Q: A glycine in a loop of the target offers a binder little but bare backbone. It belongs to a MarR family transcriptional regulator from Streptomyces, possibly just one domain of it, paired here with an 86-residue minibinder.

Target: MAPSDDFTVNPALLAHQVDRLGQLLSSATAAAAARVGLTRAEADILRALLRAQDQRLRPTSLAATCGLSSGGTSNIIQRLARSGFVNREANTRDGRSNWVHLTPEGAELTRLVAETVTECHARLLARLPCGTAAHLLQALNTTLAHIDEAGEPTTAGRGN

Starting binder: MVKLTFYYFESPSGNRRRATLAYRKDSEGKPVSARLFFQREDGRLLSSKKVDASPDNPEEVVAELASEVYGLDLEDFEIVEEEELS

Predicted structure:
């Protein structure tokens, strides 16, 4: 338990340490994907599709979810389609021309990748002292619940 | 659960290639699906093929498919490491 009396949290240091941990976890994800020859971005797109309802998303949603440009997203979708892991629903008459679906082979691949990512993250976190990962998760859950539910002051003026 | 086996190949001209054979296993450790990933020396995916989840001789299957995919008579291949993920 952190000291309650004399501890002053430097907001910049806190943000830096969270970012550093995120970078370490991201590097582990990239390493897991690389084992089967996929880039981080390709793995992210596949995993986003696996989690989505009916295993499909529009390219704009994929770009937003994965933090990618529209052109980068389109290029990745094209490569994954050539490899047989996704299908695009171009030319539908019902206005759904932009859906991207996992194929059965794509879903199989993505389950493999997700399991590999989880194991790589587990190995990284297993280096922590007993209980540390659980305490960190609890603190992060509390933090996100208060920050996300309090709204987004810097984005409140974007409209919508 | 996932098991990965890494293979390295060298052509007579000195070109190097990699492959990764990946198994997904059920809770009892039985392979339920397998896929062979053909990669550049730097590891980037070139193509992949679904393979039998329980082949009798996996190294022979890997060598045959690698020869077919790369269009080469492979002189050597070696297992650098095996990795079993839970």
């Amino acid at each position: 338990m952190a000291p309650s009396d004399d501890f002053t949290v430097n907001p910049a240091l806190l943000a830096h340490q969270v970012d550093r941990l995120g970078q370490l976890l991201s590097s582990a994800t990239a390493a897991a994907a690389a084992r089967v020859g996929l880039t981080r971005a390709e793995a992210d797109i596949l995993r986003a599709l696996l989690r989505a309802q009916d295993q499909r998303l529009r390219p704009t949603s994929l770009a937003a979810t994965c933090g990618l440009s529209s052109g980068g997203t389109s290029n990745i979708i094209q490569r994954l389609a050539r490899s047989g892991f996704v299908n695009r629903e171009a030319n539908t008459r019902d206005g759904r021309s932009n859906w991207v679906h996992l194929t059965p082979e794509g879903a199989e691949l993505t389950r493999l990748v997700a399991e590999t990512v989880t194991e790589c993250h587990a190995r990284l976190l297993a280096r922590l002292p007993c209980g540390t990962a659980a305490h960190l998760l609890q603190a992060l859950n509390t933090t996100l619940a208060h920050i996300d539910e309090a709204g987004e002051p810097t984005t409140a003026g974007r409209g919508n | 659960m996932v098991k990965l086996t890494f293979y390295y190949f060298e052509s007579p001209s000195g070109n190097r290639r990699r492959a990764t054979l990946a198994y997904r296993k059920d809770s009892e450790g039985k392979p339920v699906s397998a896929r062979l990933f053909f990669q550049r020396e730097d590891g980037r995916l070139l193509s992949s093929k679904k393979v039998d989840a329980s082949p009798d001789n996996p190294e022979e299957v890997v060598a045959e498919l690698a020869s077919e995919v790369y269009g080469l008579d492979l002189e050597d291949f070696e297992i650098v490491e095996e990795e079993e993920l839970s």

How do they meet?

A: All structures and binding effects here are predictions, not experimental findings. The binder's strands lie against target helices carrying Arg35, Leu112 and several glutamates, while a binder loop meets that glycine, Gly37. Each round makes several swaps in the binder, starting from the running best.

Q: Round one makes L4F and S86G. Leu4, in the first strand, rests on target Arg35, and the terminal Ser86 grazes target Glu119. Harmful or helpful?

A: Helpful, the prediction suggests, and both swaps carry forward. Phe4 keeps target Arg35 and reaches Thr116, which binder Leu85 lets go. The larger ring plausibly fills more space between the helices, though Gly86 may contribute.

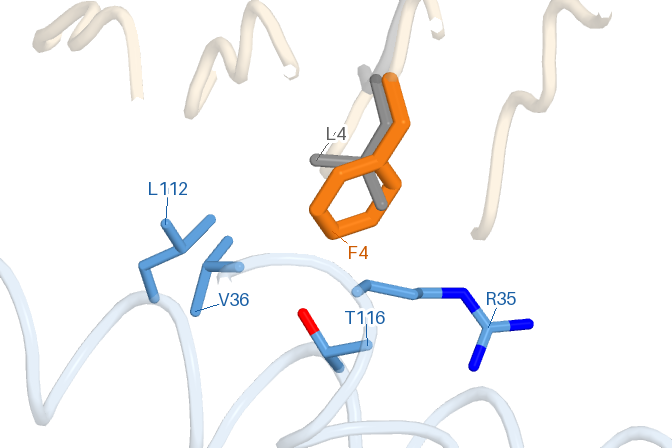
L4F beside target Arg35, Val36, Leu112 and Thr116, with the old side chain gray, the new one orange and the target blue. In every panel, a dashed line is a polar contact in that particular model; only those that persist from model to model count as bonds in the text.

Q: Next come F4Y, R24Q and S33T. Phe4 touches target Arg35 and Thr116. Second-strand Arg24 lies on target Arg111 and Leu112 and pairs with Glu115, while third-strand Ser33 hydrogen-bonds to target Glu108. Does affinity rise?

A: No, predicted affinity falls. Tyr4 adds target Leu112 and a hydrogen bond to Thr116, but Gln24 keeps only a hydrogen bond to Glu115, and Thr33 hardly reaches Glu108. Losing arginine's charge and packing may outweigh the gains.

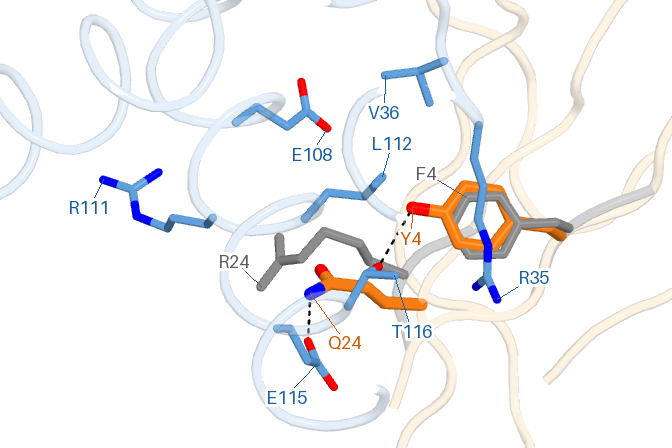
F4Y and R24Q near target Arg35, Leu112, Glu115 and Thr116.

Q: Take T20Y, Q39L and G43N. Second-strand Thr20 hydrogen-bonds to the backbone of target Arg35, third-strand Gln39 covers target Gly37, and the loop's Gly43 brushes target Ala34 and Gly37. Which binds more tightly, variant or running best?

A: The running best, by a wide predicted margin. The variant has no reliable placement. Perhaps larger side chains at 20 and 43 crowd the target's backbone.

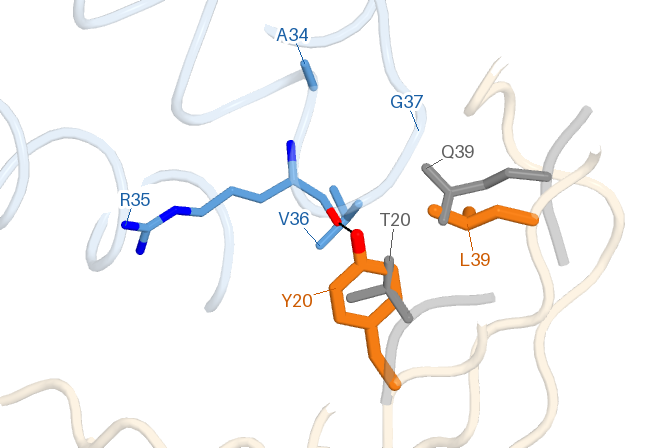
Q39L and T20Y beside target Ala34, Arg35, Val36 and Gly37.

Q: F4L, R24N and L85F alter Phe4 on target Arg35 and Thr116, Arg24 with its salt bridge to target Glu115, and fifth-strand Leu85 on target Glu119 and Arg123. Do they hurt or help?

A: They appear to hurt badly, and the modelled docking becomes uncertain. The starting design tolerates Leu4, so suspicion falls more on the short, uncharged Asn24 or the bulky Phe85.

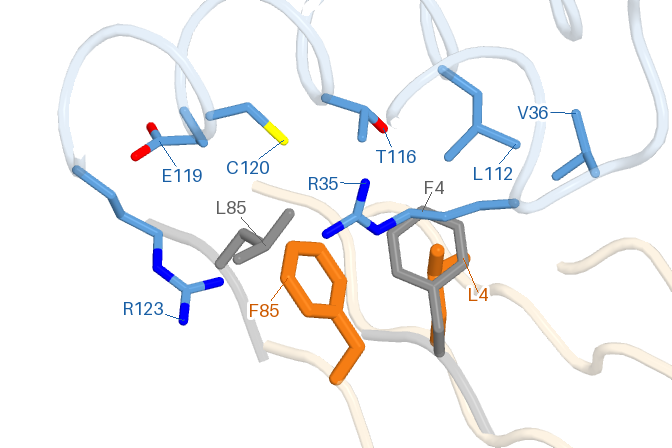
L85F and F4L laid onto the earlier design's pose, near target Arg35, Thr116, Glu119 and Arg123.

Q: With R24K, R35N, Q39W and G43F, the binder changes Arg24 and its own third-strand Arg35, paired with target Glu115 and Glu105 respectively, plus Gln39 and Gly43 by target Gly37. Is that a gain in affinity?

A: No, a large predicted loss, with no trustworthy binding geometry. Lysine preserves the charge at 24, but a salt bridge goes at 35, and the new rings may crowd the target loop.

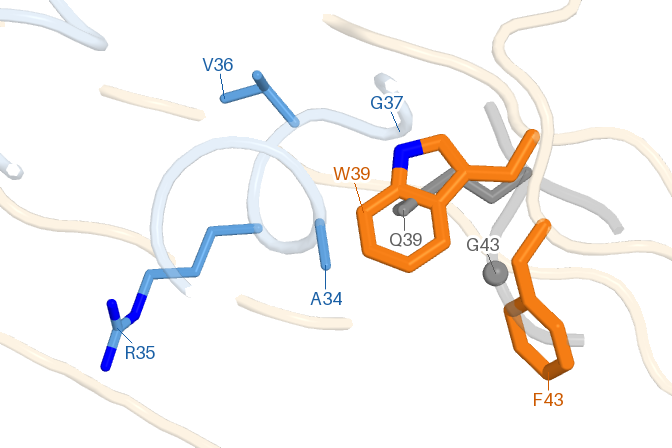
Q39W and G43F beside target Ala34, Arg35, Val36 and Gly37.

Q: Consider Q39M, S54N, D56E and I79K. Only Gln39 has a steady contact, with target Gly37. Is the variant or the running best tighter?

A: The variant, as computed, and it becomes the running best. Met39 covers target Val36 as well as Gly37, and binder Ser33 now packs against target Glu108. A flexible, nonpolar chain probably suits this shallow patch, though the other swaps, still off the interface, could act indirectly.

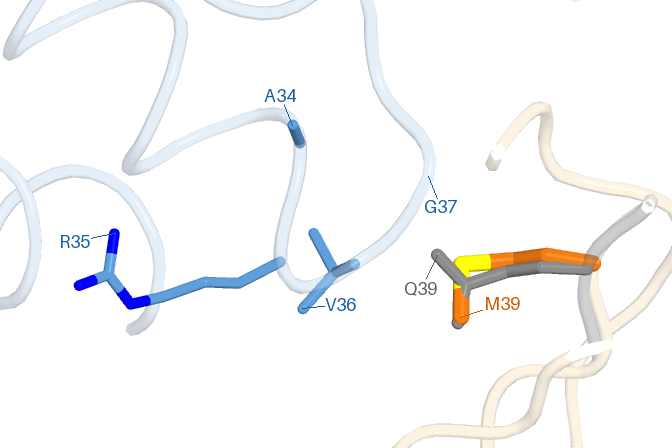
Q39M beside target Ala34, Arg35, Val36 and Gly37.

Q: Now R44H, L45S, S48Y and L85H. In the binder's loop, Arg44 bonds to target Gly37 and Glu42, and Leu45 meets Gly37 by backbone and packing. Fourth-strand Ser48 skims target Phe85, and binder Leu85 lies on target Glu119 and Arg123. Harmful or helpful?

A: Very harmful, apparently; the prediction cannot settle on an arrangement. Histidine probably cannot reproduce arginine's long salt bridge, and serine offers little packing surface.

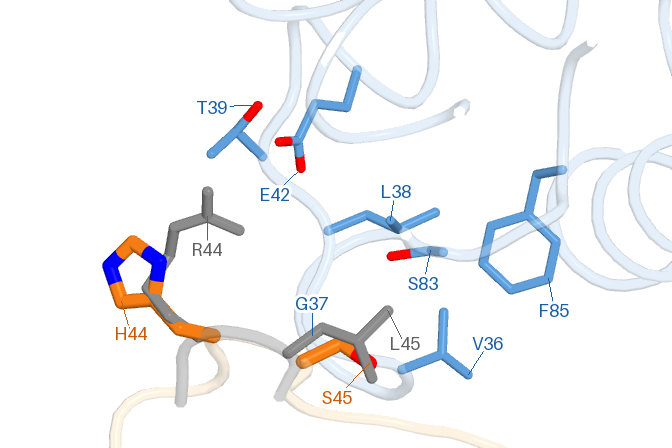
R44H and L45S laid onto the earlier design's pose, near target Gly37, Thr39, Glu42 and Phe85.

Q: R24H, M39Y and K50T replace Arg24 at target Glu115, Met39 on target Val36 and Gly37, and fourth-strand Lys50, salt-bridged to target Glu108. Does affinity improve?

A: No, it is predicted to drop sharply, leaving the binder's position unresolved. Removing two positive charges opposite glutamates is a likely cost, and tyrosine may fit poorly at 39.

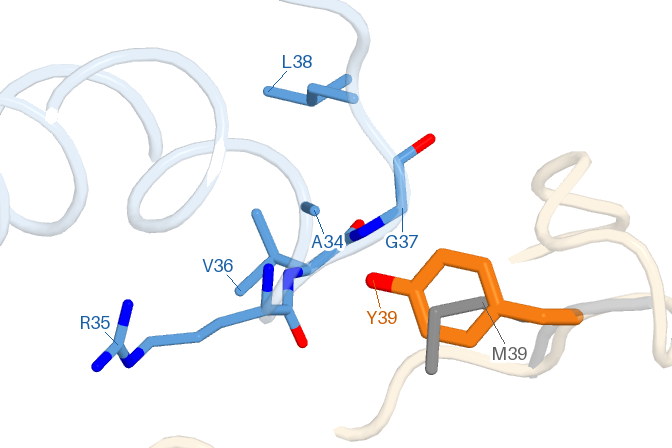
M39Y laid onto the earlier design's pose, near target Val36, Gly37 and Leu38.

Q: In S33L, F37V and R44K, Ser33 starts against target Glu108, third-strand Phe37 on target Val36, Leu109 and Leu112, and Arg44 at target Gly37, Thr39 and Glu42. Which design holds more tightly?

A: The running best is predicted to, by far. Leu33 has no steady partner, binder Val37 reaches only target Val36, and Lys44 merely grazes target Gly37. Valine seems too small for the hydrophobic center, and even the charge-preserving lysine loses the salt bridge.

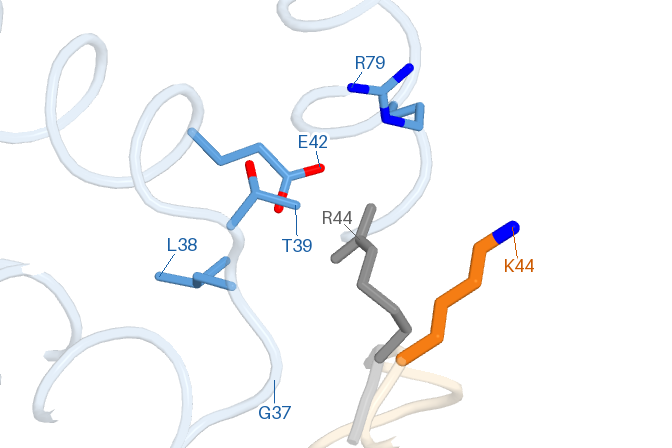
R44K near target Gly37, Leu38, Thr39, Glu42 and Arg79.

Q: What about K25Y, R35W and K50R? Second-strand Lys25 has no steady contact, while binder Arg35 and Lys50 both pair with target Glu108 at this point. Do these harm or help?

A: They help, in the prediction, and all are kept. Trp35 spreads across target Phe85, Glu105, Glu108, Leu109 and Leu112. Arg50 pairs with target Glu105, Arg24 picks up Glu108, and Tyr25 just brushes Glu115, though binder Glu83 loses target Arg123. The indole likely buries hydrophobic surface while the arginines serve the glutamates, but no swap is tested alone.

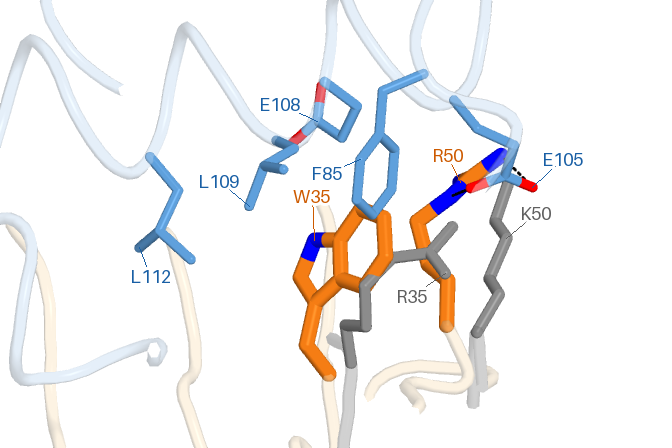
R35W and K50R against target Phe85, Glu105, Glu108, Leu109 and Leu112.

Q: Then F4M, R24N, L45Q and L85M. On the target, Phe4 touches Arg35, Leu112 and Thr116; Arg24 bridges Glu108 and Glu115; Leu45 covers Gly37 and Phe85; and Leu85 meets Glu119 and Arg123. Any gain in affinity?

A: No, computed affinity falls steeply, and no convincing complex emerges. Asn24 cannot make those salt bridges, and polar Gln45 may suit the target's Phe85 poorly.

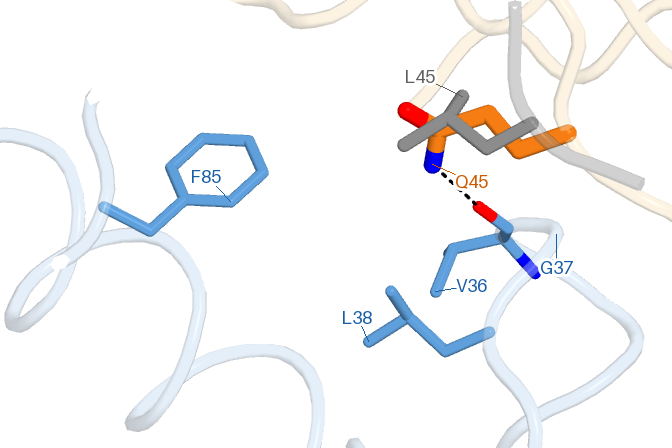
L45Q near target Val36, Gly37, Leu38 and Phe85.

Q: V2I, R24E, S33V and E83K affect first-strand Val2 on target Leu112 and Glu115, Arg24 and Ser33 at target Glu108, and fifth-strand Glu83, paired with target Arg35. Which is tighter, this or the running best?

A: The running best, by a large computed gap. The variant's placement is doubtful. Both charge reversals would set like against like, and valine lacks serine's hydrogen-bonding hydroxyl.

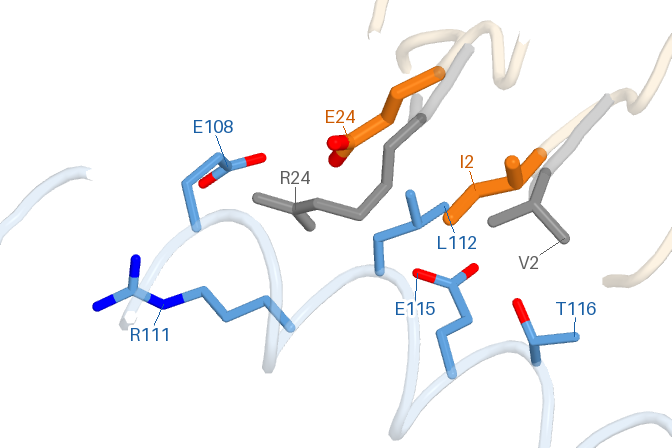
R24E and V2I laid onto the earlier design's pose, near target Glu108, Leu112 and Glu115.

Q: Take T20N, F38L and L65F. Thr20 packs against target Arg35 and bonds to its backbone; third-strand Phe38 and helical Leu65 have no steady target contact. Harmful or helpful?

A: Harmful, the prediction suggests. Asn20 keeps the hydrogen bond but not the packing. Binder Phe6 also loses target Arg35, Trp35 loses Phe85, and Phe4 trades Leu112 for Val36. Threonine's methyl may matter, or the other swaps may shift the fold.

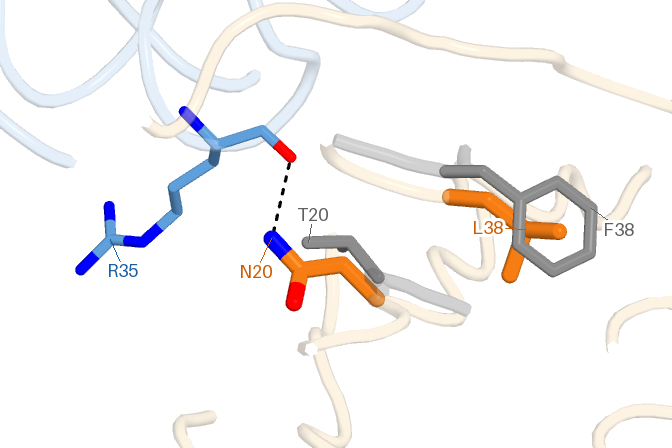
T20N and F38L, with target Arg35.

Q: V2L and E83R change Val2, on target Leu112 and Glu115, and Glu83, the partner of target Arg35. Is affinity higher?

A: No, it is predicted to be much lower. Leu2 keeps the same neighbors, but Arg83 sits near target Arg35 and Arg123, making repulsion the likely problem. Binder Ala22 also loses target Leu112, and Arg24 loses Glu108.

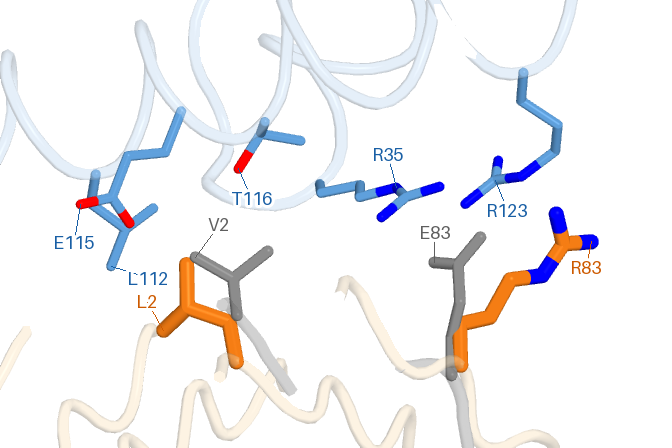
V2L and E83R near target Arg35, Leu112, Glu115 and Arg123.

Q: T20N returns with P55V and F77L. Thr20 holds target Arg35, while loop residues Pro55 and Phe77 have no steady target partner. Does the variant or the running best bind more tightly?

A: The running best, as modelled. Again Asn20 retains only the hydrogen bond, and Phe4 loses target Leu112. The same result with different companions strengthens the case for threonine without proving it.

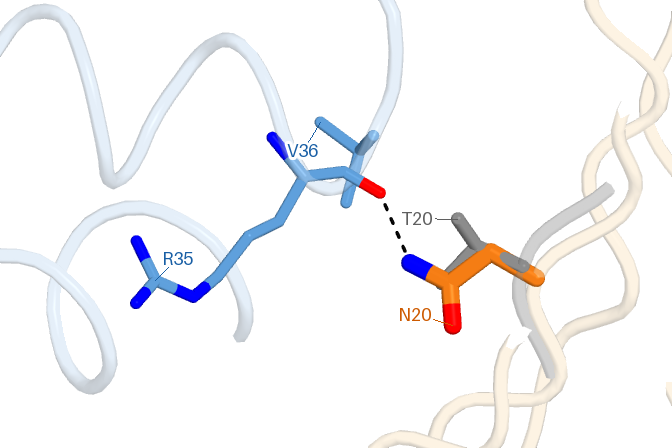
T20N beside target Arg35 and Val36.

Q: Consider M39I, R50K, D76S and E84R. Met39 covers target Gly37, Arg50 pairs with target Glu105, Asp76 has no steady contact, and Glu84 bonds through its backbone to target Arg123. Do they hurt or help?

A: They are predicted to hurt. Ile39 adds target Val36 and Arg84 keeps the backbone bond, but Lys50 switches to target Glu108. Arg24 loses that glutamate, and Trp35 loses target Leu112. Arginine at 50 may let the charges share out the glutamates better.

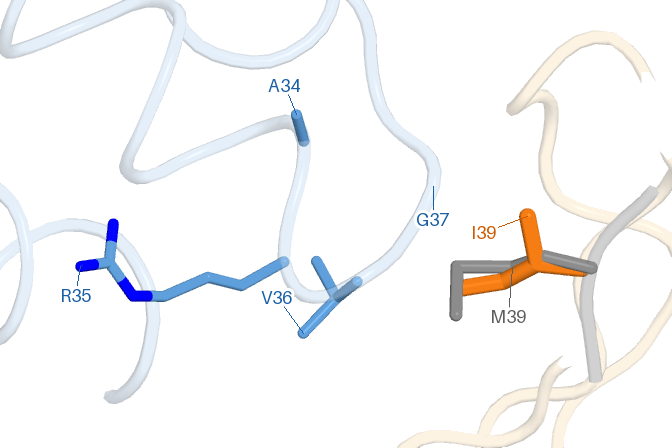
M39I beside target Ala34, Arg35, Val36 and Gly37.

Q: L45Y, S48I and L85K replace Leu45 on target Gly37 and Phe85, Ser48 at the edge of that phenylalanine, and Leu85 on target Glu119 and Arg123. Does affinity improve?

A: No, predicted affinity declines. Tyr45 keeps target Gly37 and trades Phe85 for Leu38 and Arg79, while Ile48 packs on Phe85 and Leu109. However, Lys85 scarcely reaches target Arg123, and binder Glu84 loses its bond there. Loosening that strand may outweigh the new packing.

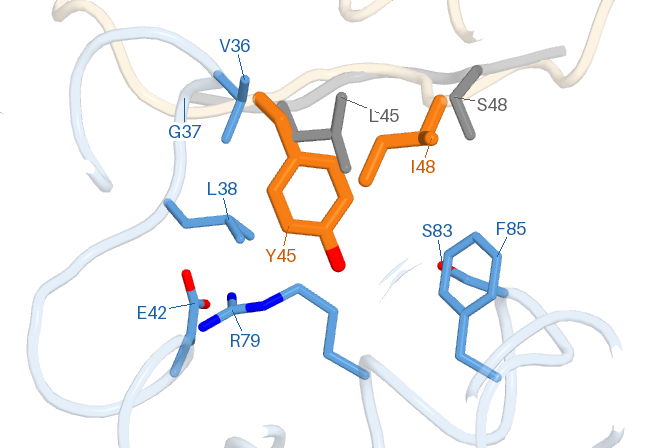
L45Y and S48I near target Gly37, Leu38, Arg79 and Phe85.

Q: Which design comes out best overall?

A: The one from round ten, predicted to bind far better than the start, with a confidently modelled interface. It carries L4F, K25Y, R35W, Q39M, K50R, S54N, D56E, I79K and S86G.

Final binder: MVKFTFYYFESPSGNRRRATLAYRYDSEGKPVSAWLFFMREDGRLLSSKRVDANPENPEEVVAELASEVYGLDLEDFEKVEEEELG

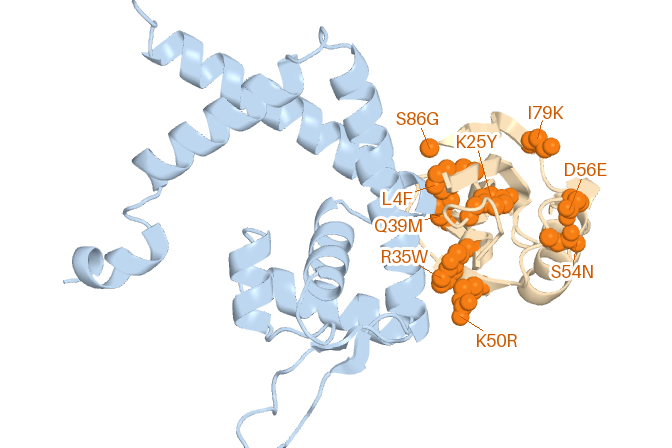
The final complex, with the target pale blue, the binder pale orange and side chains that differ from the start as orange spheres.

Q: What does this target want from a binder?

A: Since the swaps come in groups, single-position preferences are inferences. The predictions favor an aromatic center, with binder Phe4, Trp35 and Phe37 around target Leu112. Beside it, they favor arginines at binder positions 24 and 50 for target Glu105, Glu108 and Glu115, and a small hydroxyl at 33. Around the target's glycine loop, they favor the binder's Thr20, flexible Met39, Arg44 and Leu45. Opposite target Arg35 and Arg123, they favor an acid at 83 and leucine at 85.

The predictions argue against replacing Arg24, shrinking Phe37, putting rings at 39, enlarging Gly43 or making position 83 positive.